The target was ribosomal-protein-alanine N-acetyltransferase.

Target sequence: MKEIKETLRVERFVKDYLNEVLEVEKECFPKKPYDAKTFLHWYSSEPEGFLIVRLGEEIAGYIIASSVEKEIISIAVKKKFRNLGIGSFLLKEALNYLFSKGAEEVVLHVRVGNKRAIEFYERNGFEIVKKIEGYYGDEDAYLMKLPKEKFFNGKD

Starting binder sequence: MVYNVKAEKIGENLYRVTLPDGDTVEMTREEKVLVIDREKGIILPVYLSPDGKSAKVIPEPIQ

In silico complex, binder last:
Amino acid sequence: MKEIKETLRVERFVKDYLNEVLEVEKECFPKKPYDAKTFLHWYSSEPEGFLIVRLGEEIAGYIIASSVEKEIISIAVKKKFRNLGIGSFLLKEALNYLFSKGAEEVVLHVRVGNKRAIEFYERNGFEIVKKIEGYYGDEDAYLMKLPKEKFFNGKD
Amino acid sequence: MVYNVKAEKIGENLYRVTLPDGDTVEMTREEKVLVIDREKGIILPVYLSPDGKSAKVIPEPIQ
Repeated sequence: MKEIKETLRVERFVKDYLNEVLEVEKECFPKKPYDAKTFLHWYSSEPEGFLIVRLGEEIAGYIIASSVEKEIISIAVKKKFRNLGIGSFLLKEALNYLFSKGAEEVVLHVRVGNKRAIEFYERNGFEIVKKIEGYYGDEDAYLMKLPKEKFFNGKD
Repeated sequence: MVYNVKAEKIGENLYRVTLPDGDTVEMTREEKVLVIDREKGIILPVYLSPDGKSAKVIPEPIQ
């Protein structure tokens, strides 16, 4: 029995995945989840930047990147699939995409209280550059940044 | 460590990649593949080459 490996597949979002992506979103962001309209907006405006990851039929997570904003818009991985490197893999794929589109640096916003996400982004080379008061309405945000040179020099 | 491994076209848009341990994975060009090897405690991102004759495999520890 040599099938002890699990194979995860990353592919572009399509509308058929919408309900499953919404379930991932509600699990990961129960207080203020994105709605269907938000996901469909990103799908229609920049489908190449909207990726999902699946294990068989199950969607384990997603990432949304904007080449216009040069930004990681959102990333989510279901709790049962965390700490397997899936988030980092999604992030690296999105970053490769953004840099291939000409970004010299990529930014993101994160709630100041989300220590897990901040640590995740720091492990992937992002640095806090600014705090934006009231960005989320109910909470401040950190603006984090990753320069192209740091991403390519630090991949090892 | 980065491994360069064999890949072969086995269908119209289907490729078989031979991992460093000899196991195989099948993938399309549109897919990106992440293999999780729980026994070894590693993850294996697999990147198919443009010509489909090889792949890059970059093992990382499971965090």

All structures and outcomes described here were computed, so they are predictions that no measurement has verified.

Introducing L19I gave no real shift in predicted binding relative to the starting design, which served as the first baseline. Leu19, on the binder's second strand, had made no lasting contact with the target, and Ile19 only grazed the target's Lys5. Moving the branch point of a hydrophobic side chain this far out on the margin apparently mattered little, and leucine stayed.

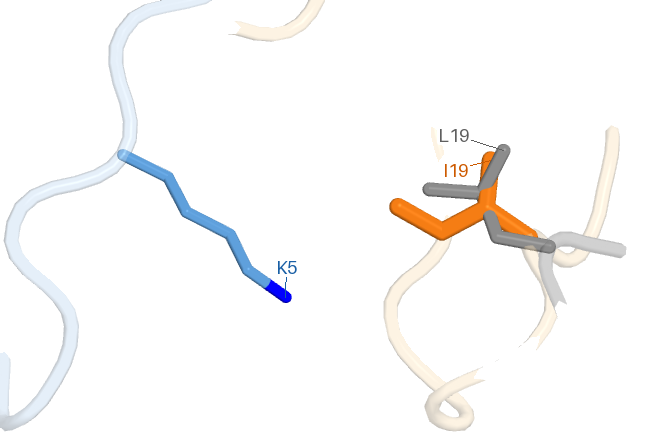
L19I near the target's Lys5, with the old side chain in gray, the new one in orange and target residues in blue. Each close-up shows one of several predicted models, with close polar atoms joined by dashes; the text follows the consensus of the predictions, so the two can differ.

As far as predicted binding went, D21E was neutral. Asp21 sat in a binder loop and formed a salt bridge with the target's Lys5, and Glu21 formed the same bridge. Glutamate carries its charge one methylene farther out, a difference that a loop and a flexible lysine partner could probably absorb. The baseline kept its aspartate.

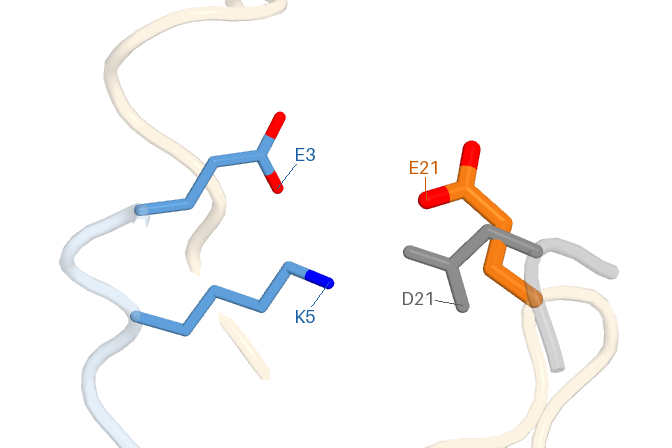
D21E with the target's Glu3 and Lys5.

Honestly, the K32M variant looked like a large step backward in the predictions. Lys32 lay on the binder's fourth strand, where its backbone hydrogen-bonded to the backbone of the target's Val10 and its side chain rested against Phe89 and Glu93 on a target helix. With methionine there, the binder could not be placed on the target with any confidence, so there were no new contacts to interpret. Methionine resembles the greasy stem of lysine but lacks the charged tip, which suggested that a positive charge beside Glu93 was important. The change was dropped.

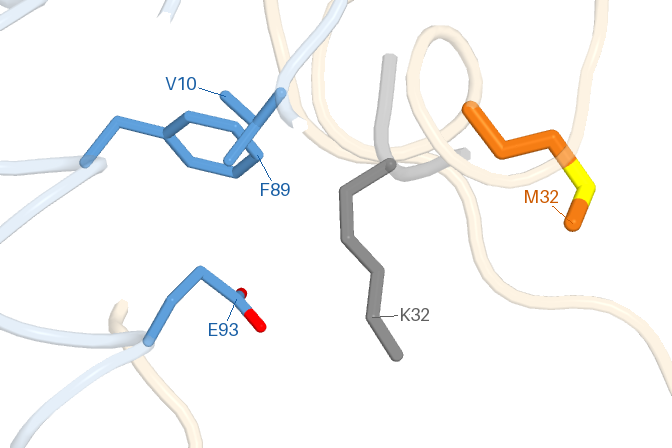
K32M laid onto the earlier design's pose, with the target's Val10, Phe89 and Glu93.

For the K32R variant, the interface was predicted to bind about as well as the baseline's. Arg32 kept the backbone pairing with the target's Val10, still lay against Phe89 and Glu93, and added a salt bridge to Glu93. Elsewhere, the binder's Tyr47 lost its hydrogen bond to that same glutamate, while the binder's Glu31 was no longer close to the like-charged Glu11 of the target. The gains and the loss may have roughly cancelled. Keeping the charge was tolerated here, but it brought no advantage, and lysine remained.

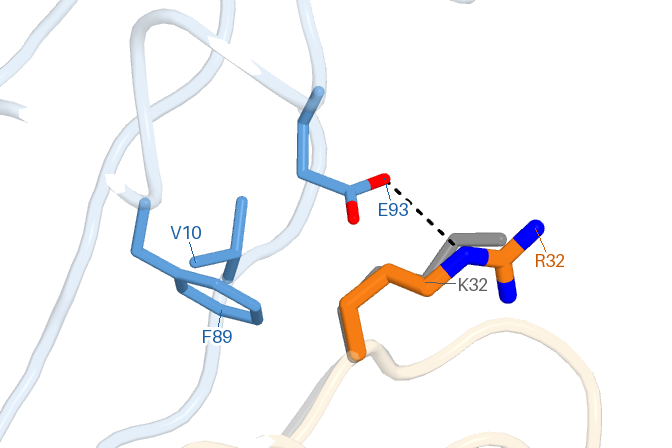
K32R with the target's Val10, Phe89 and Glu93.

With D21S, predicted binding was diminished. Serine is short and uncharged, and it merely brushed the target's Lys5 where Asp21 had formed a salt bridge. Since glutamate had served as well as aspartate, the likely requirement at this loop position was the negative charge, with some latitude in length. The binder's Asp23 and Asp37 also paired with Lys5 in the baseline, yet they did not appear to make Asp21 dispensable, and it was retained.

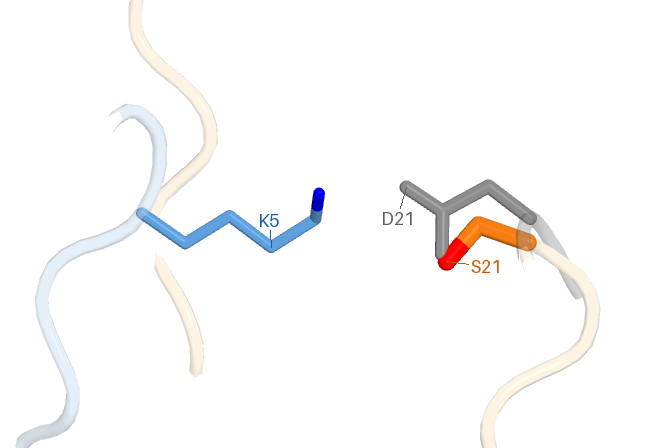
D21S with the target's Lys5.

When P45A was assessed, the binder was predicted to outperform the baseline by a wide margin. Pro45, on the binder's fifth strand, had leaned against the target's Phe89, and Ala45 did so too. The visible difference was on the neighbouring strand, where the binder's Leu34 gained contact with the target's Val10 and gave up contact with Ile86.

Proline fits poorly in the body of a β-strand, because its ring restricts the backbone and removes an amide hydrogen. Alanine may have let the sheet settle into a better shape while still offering a small hydrophobic surface to Phe89. That was an inference, since the contacts changed only modestly for so large a gain. The P45A variant became the baseline.

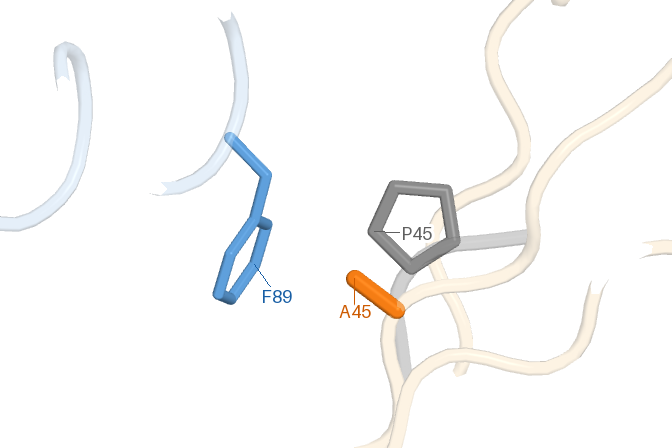
P45A with the target's Phe89.

Putting I62L into this new baseline left predicted binding essentially where it was. Ile62, in the binder's C-terminal loop, touched the target's Leu84, and Leu62 kept that contact. The two side chains have the same size and similar hydrophobicity, and this spot did not seem to discriminate between their shapes. Isoleucine stayed.

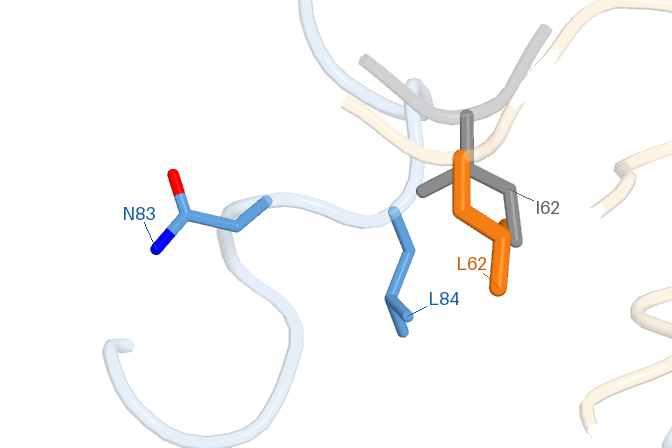
I62L with the target's Asn83 and Leu84.

In terms of modelled binding, E31K was severely detrimental. Glu31, in the loop leading into the binder's fourth strand, lay against the target's Arg9 and formed salt bridges with both Arg9 and Arg54, at the price of sitting near Glu11. Lys31 reversed the arrangement: it contacted Glu11 and paired with it, but lost the bridges to the arginines and brought a positive charge close to Arg54.

The disturbance spread beyond the loop. The binder's Lys32 and Tyr47 both came away from the target's Phe89, while its Val25, Lys32 and Leu34 picked up contacts with the target's Thr7, Val10 and Val53, respectively. The arginines seemed to set the charge preference of this patch, so satisfying Glu11 at their expense was a poor trade. Glu31 was kept.

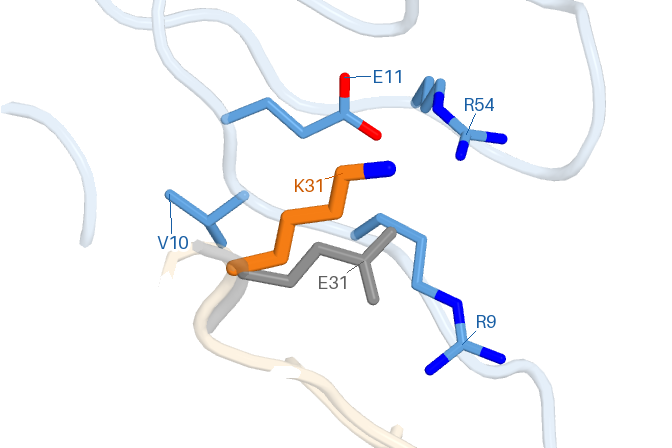
E31K with the target's Arg9, Val10, Glu11 and Arg54.

The R38A variant looked like a step backward for predicted binding. Arg38, in the loop following the binder's fourth strand, had formed a salt bridge with the target's Glu6 and lain against Leu84. Alanine was too short to stay in touch with either, and the binder's Asp37 now sat near the like-charged Glu3 of the target. Arginine can serve an acidic and a hydrophobic neighbour at once, using its tip and its stem. This variant removed both functions, so it could not show which mattered more. It was not carried forward.

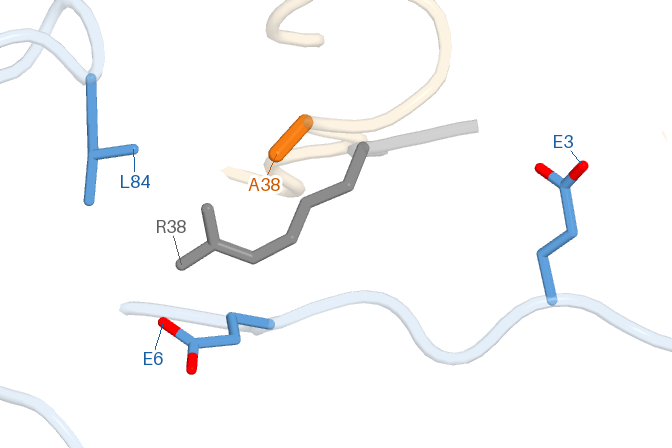
R38A with the target's Glu3, Glu6 and Leu84.

For the L34M variant, the modelled interface bound far worse. Leu34 sat in the middle of the binder's fourth strand, hydrogen-bonded through its backbone to the target's Leu8, with its side chain against Val10 and Phe89. Met34 preserved the backbone pairing and the Phe89 contact, but exchanged Val10 for Ile86. Hydrophobicity alone was evidently insufficient. Branched leucine probably filled the space between the target's strand and helix better than the slimmer, more flexible methionine did, and it stayed in place.

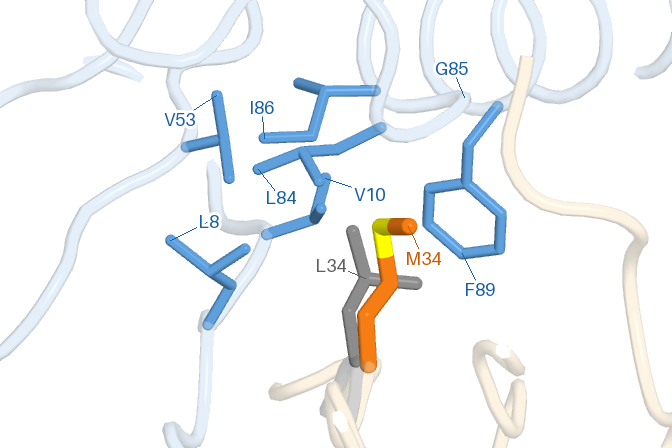
L34M with the target's Leu8, Val10, Ile86 and Phe89 among the surrounding residues.

With V33L, predicted binding was enhanced. Side chains alternate sides along a strand, so the binder's position 33 pointed to the opposite face of the sheet from Leu34. Val33 had reached only the target's Arg9, whereas the longer Leu33 covered Thr7 as well. The binder's Leu34 also regained Ile86 while holding on to Val10 and Phe89, although its Glu39 came near the like-charged Glu3 of the target.

Threonine's methyl group and arginine's stem both offer nonpolar surface, even though the residues are polar overall. Covering more of that surface, together with the fuller seating of Leu34, plausibly accounted for the gain. This variant, now carrying both P45A and V33L, became the baseline.

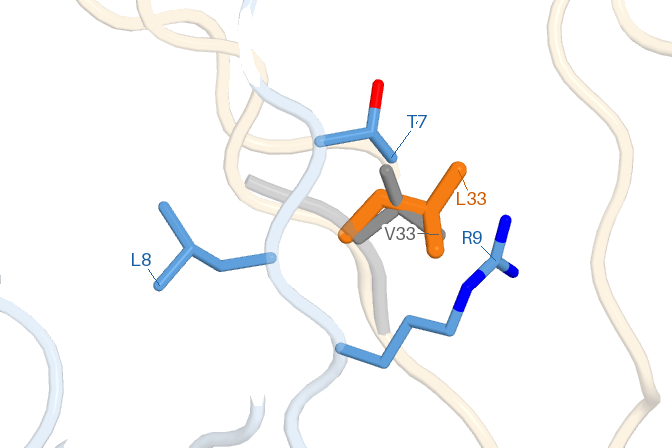
V33L with the target's Thr7, Leu8 and Arg9.

K32R was assessed again in this background, and the binder was predicted to underperform the baseline. By now the binder's Lys32 had its own salt bridge to the target's Glu93, besides resting against that residue and Phe89. Arg32 kept the bridge, the Phe89 contact and the backbone pairing with Val10, but lost the close packing against Glu93. Earlier, arginine had supplied a bridge that lysine lacked; here it had nothing new to offer, which may be why a once neutral change became a cost. Lysine was retained.

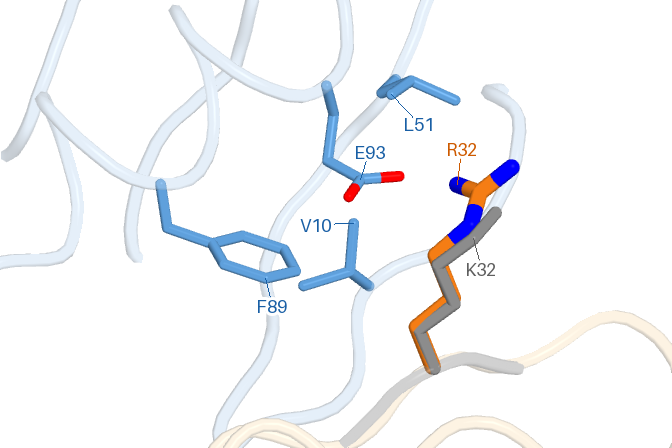
K32R with the target's Val10, Leu51, Phe89 and Glu93.

Introducing L34R brought a steep decline in predicted binding. Arg34 maintained the backbone pairing with the target's Leu8 and still met Phe89, but lost the contacts that leucine had made with Val10 and Ile86. The binder's Lys32 also lost its salt bridge to Glu93, Asp37 no longer lay against Lys5, and Arg38 left Leu84. New contacts from the binder's Asp23 and Val25 to Lys5, and from Ile36 to Glu6, did not make up for this.

A charged group is costly to place among hydrophobic side chains. Since uncharged methionine had also fared badly and also lost Val10, though, the shared problem was probably fit, with charge as an added burden. Leu34 stayed.

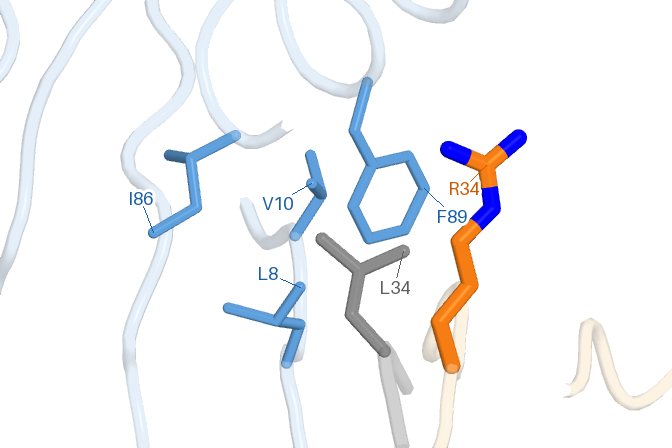
L34R with the target's Leu8, Val10, Ile86 and Phe89.

As far as computed binding was concerned, E39Q was neutral. Glu39, in the binder loop beside Arg38, had been close to the target's Glu3. Glutamine removed that like-charge pairing and made no persistent contact of its own. Any repulsion was presumably weak, as is common between flexible, water-exposed groups, and the change was not adopted.

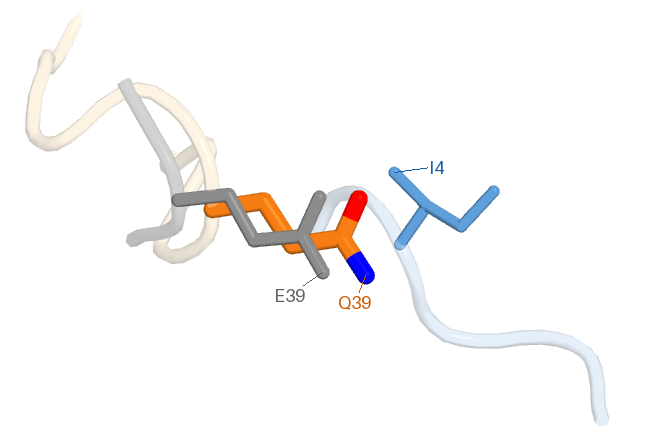
E39Q with the target's Ile4.

The E39R variant, too, looked like a wash in the predictions. Where Glu39 had faced a like charge, Arg39 lay against the target's Glu3 and formed a salt bridge with it. Negative, neutral and positive side chains had now all performed about equally at this position. A bridge between loops at the rim of the interface may barely repay the cost of ordering the side chains and displacing their water. The baseline kept Glu39.

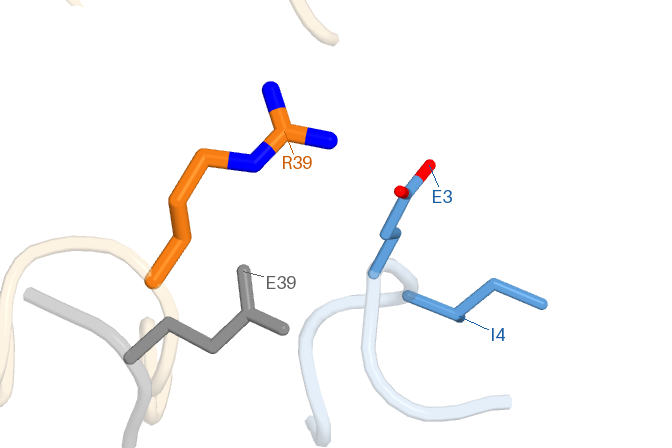
E39R with the target's Glu3 and Ile4.

For the L33Y variant, the binder was predicted to engage the target far worse. Leu33 had covered the target's Thr7 and Arg9, but with tyrosine no reliable bound arrangement emerged, leaving no contacts to explain the loss. Because the step from valine to leucine had helped, one reasonable reading was that there was room for a somewhat longer aliphatic chain but not for a large, rigid ring next to the paired strands. Leucine was kept.

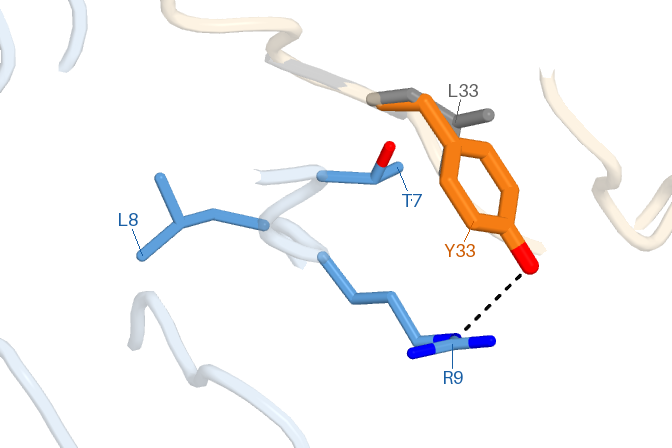
L33Y with the target's Thr7, Leu8 and Arg9.

The best design overall thus carried P45A and V33L. It was predicted to bind far better than the starting design, and its interface was modelled with confidence.

Final binder sequence: MVYNVKAEKIGENLYRVTLPDGDTVEMTREEKLLVIDREKGIILAVYLSPDGKSAKVIPEPIQ

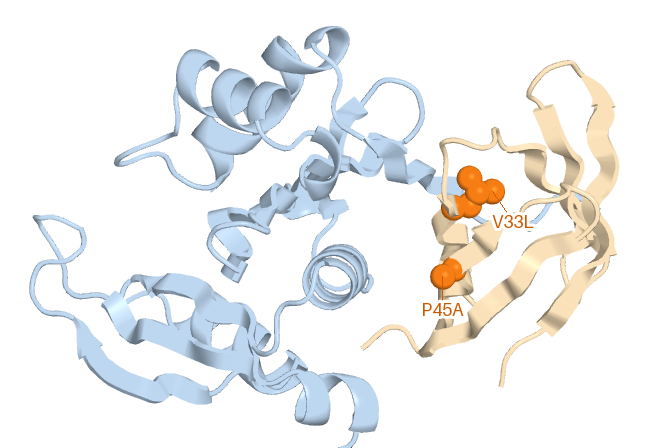
The whole final complex, with the target in pale blue, the binder in pale orange and the side chains changed by V33L and P45A as orange spheres.

Taken together, the predictions favored a binder that laid a strand alongside the target's own, with the backbones of binder residues 32, 34 and 36 pairing with the target's Val10, Leu8 and Glu6. On one face, they favored leucine at binder position 34 against the target's Val10, Ile86 and Phe89, and alanine over proline at 45 beside Phe89. On the other, they favored leucine at 33 across Thr7 and Arg9. The binder's Ile36 and Tyr47 also contributed contacts, though neither was varied.

Around this core, the preferred binder charges complemented the target's: an acid at 21 for Lys5, glutamate at 31 for Arg9 and Arg54, lysine at 32 for Glu93, and arginine at 38 for Glu6 and the adjacent Leu84. Positions 19, 39 and 62 tolerated the changes tried without gaining from them. The predictions argued against removing the charge at 21, 32 or 38, reversing it at 31, putting tyrosine at 33, or replacing Leu34 with a long, flexible side chain, whether charged or hydrophobic.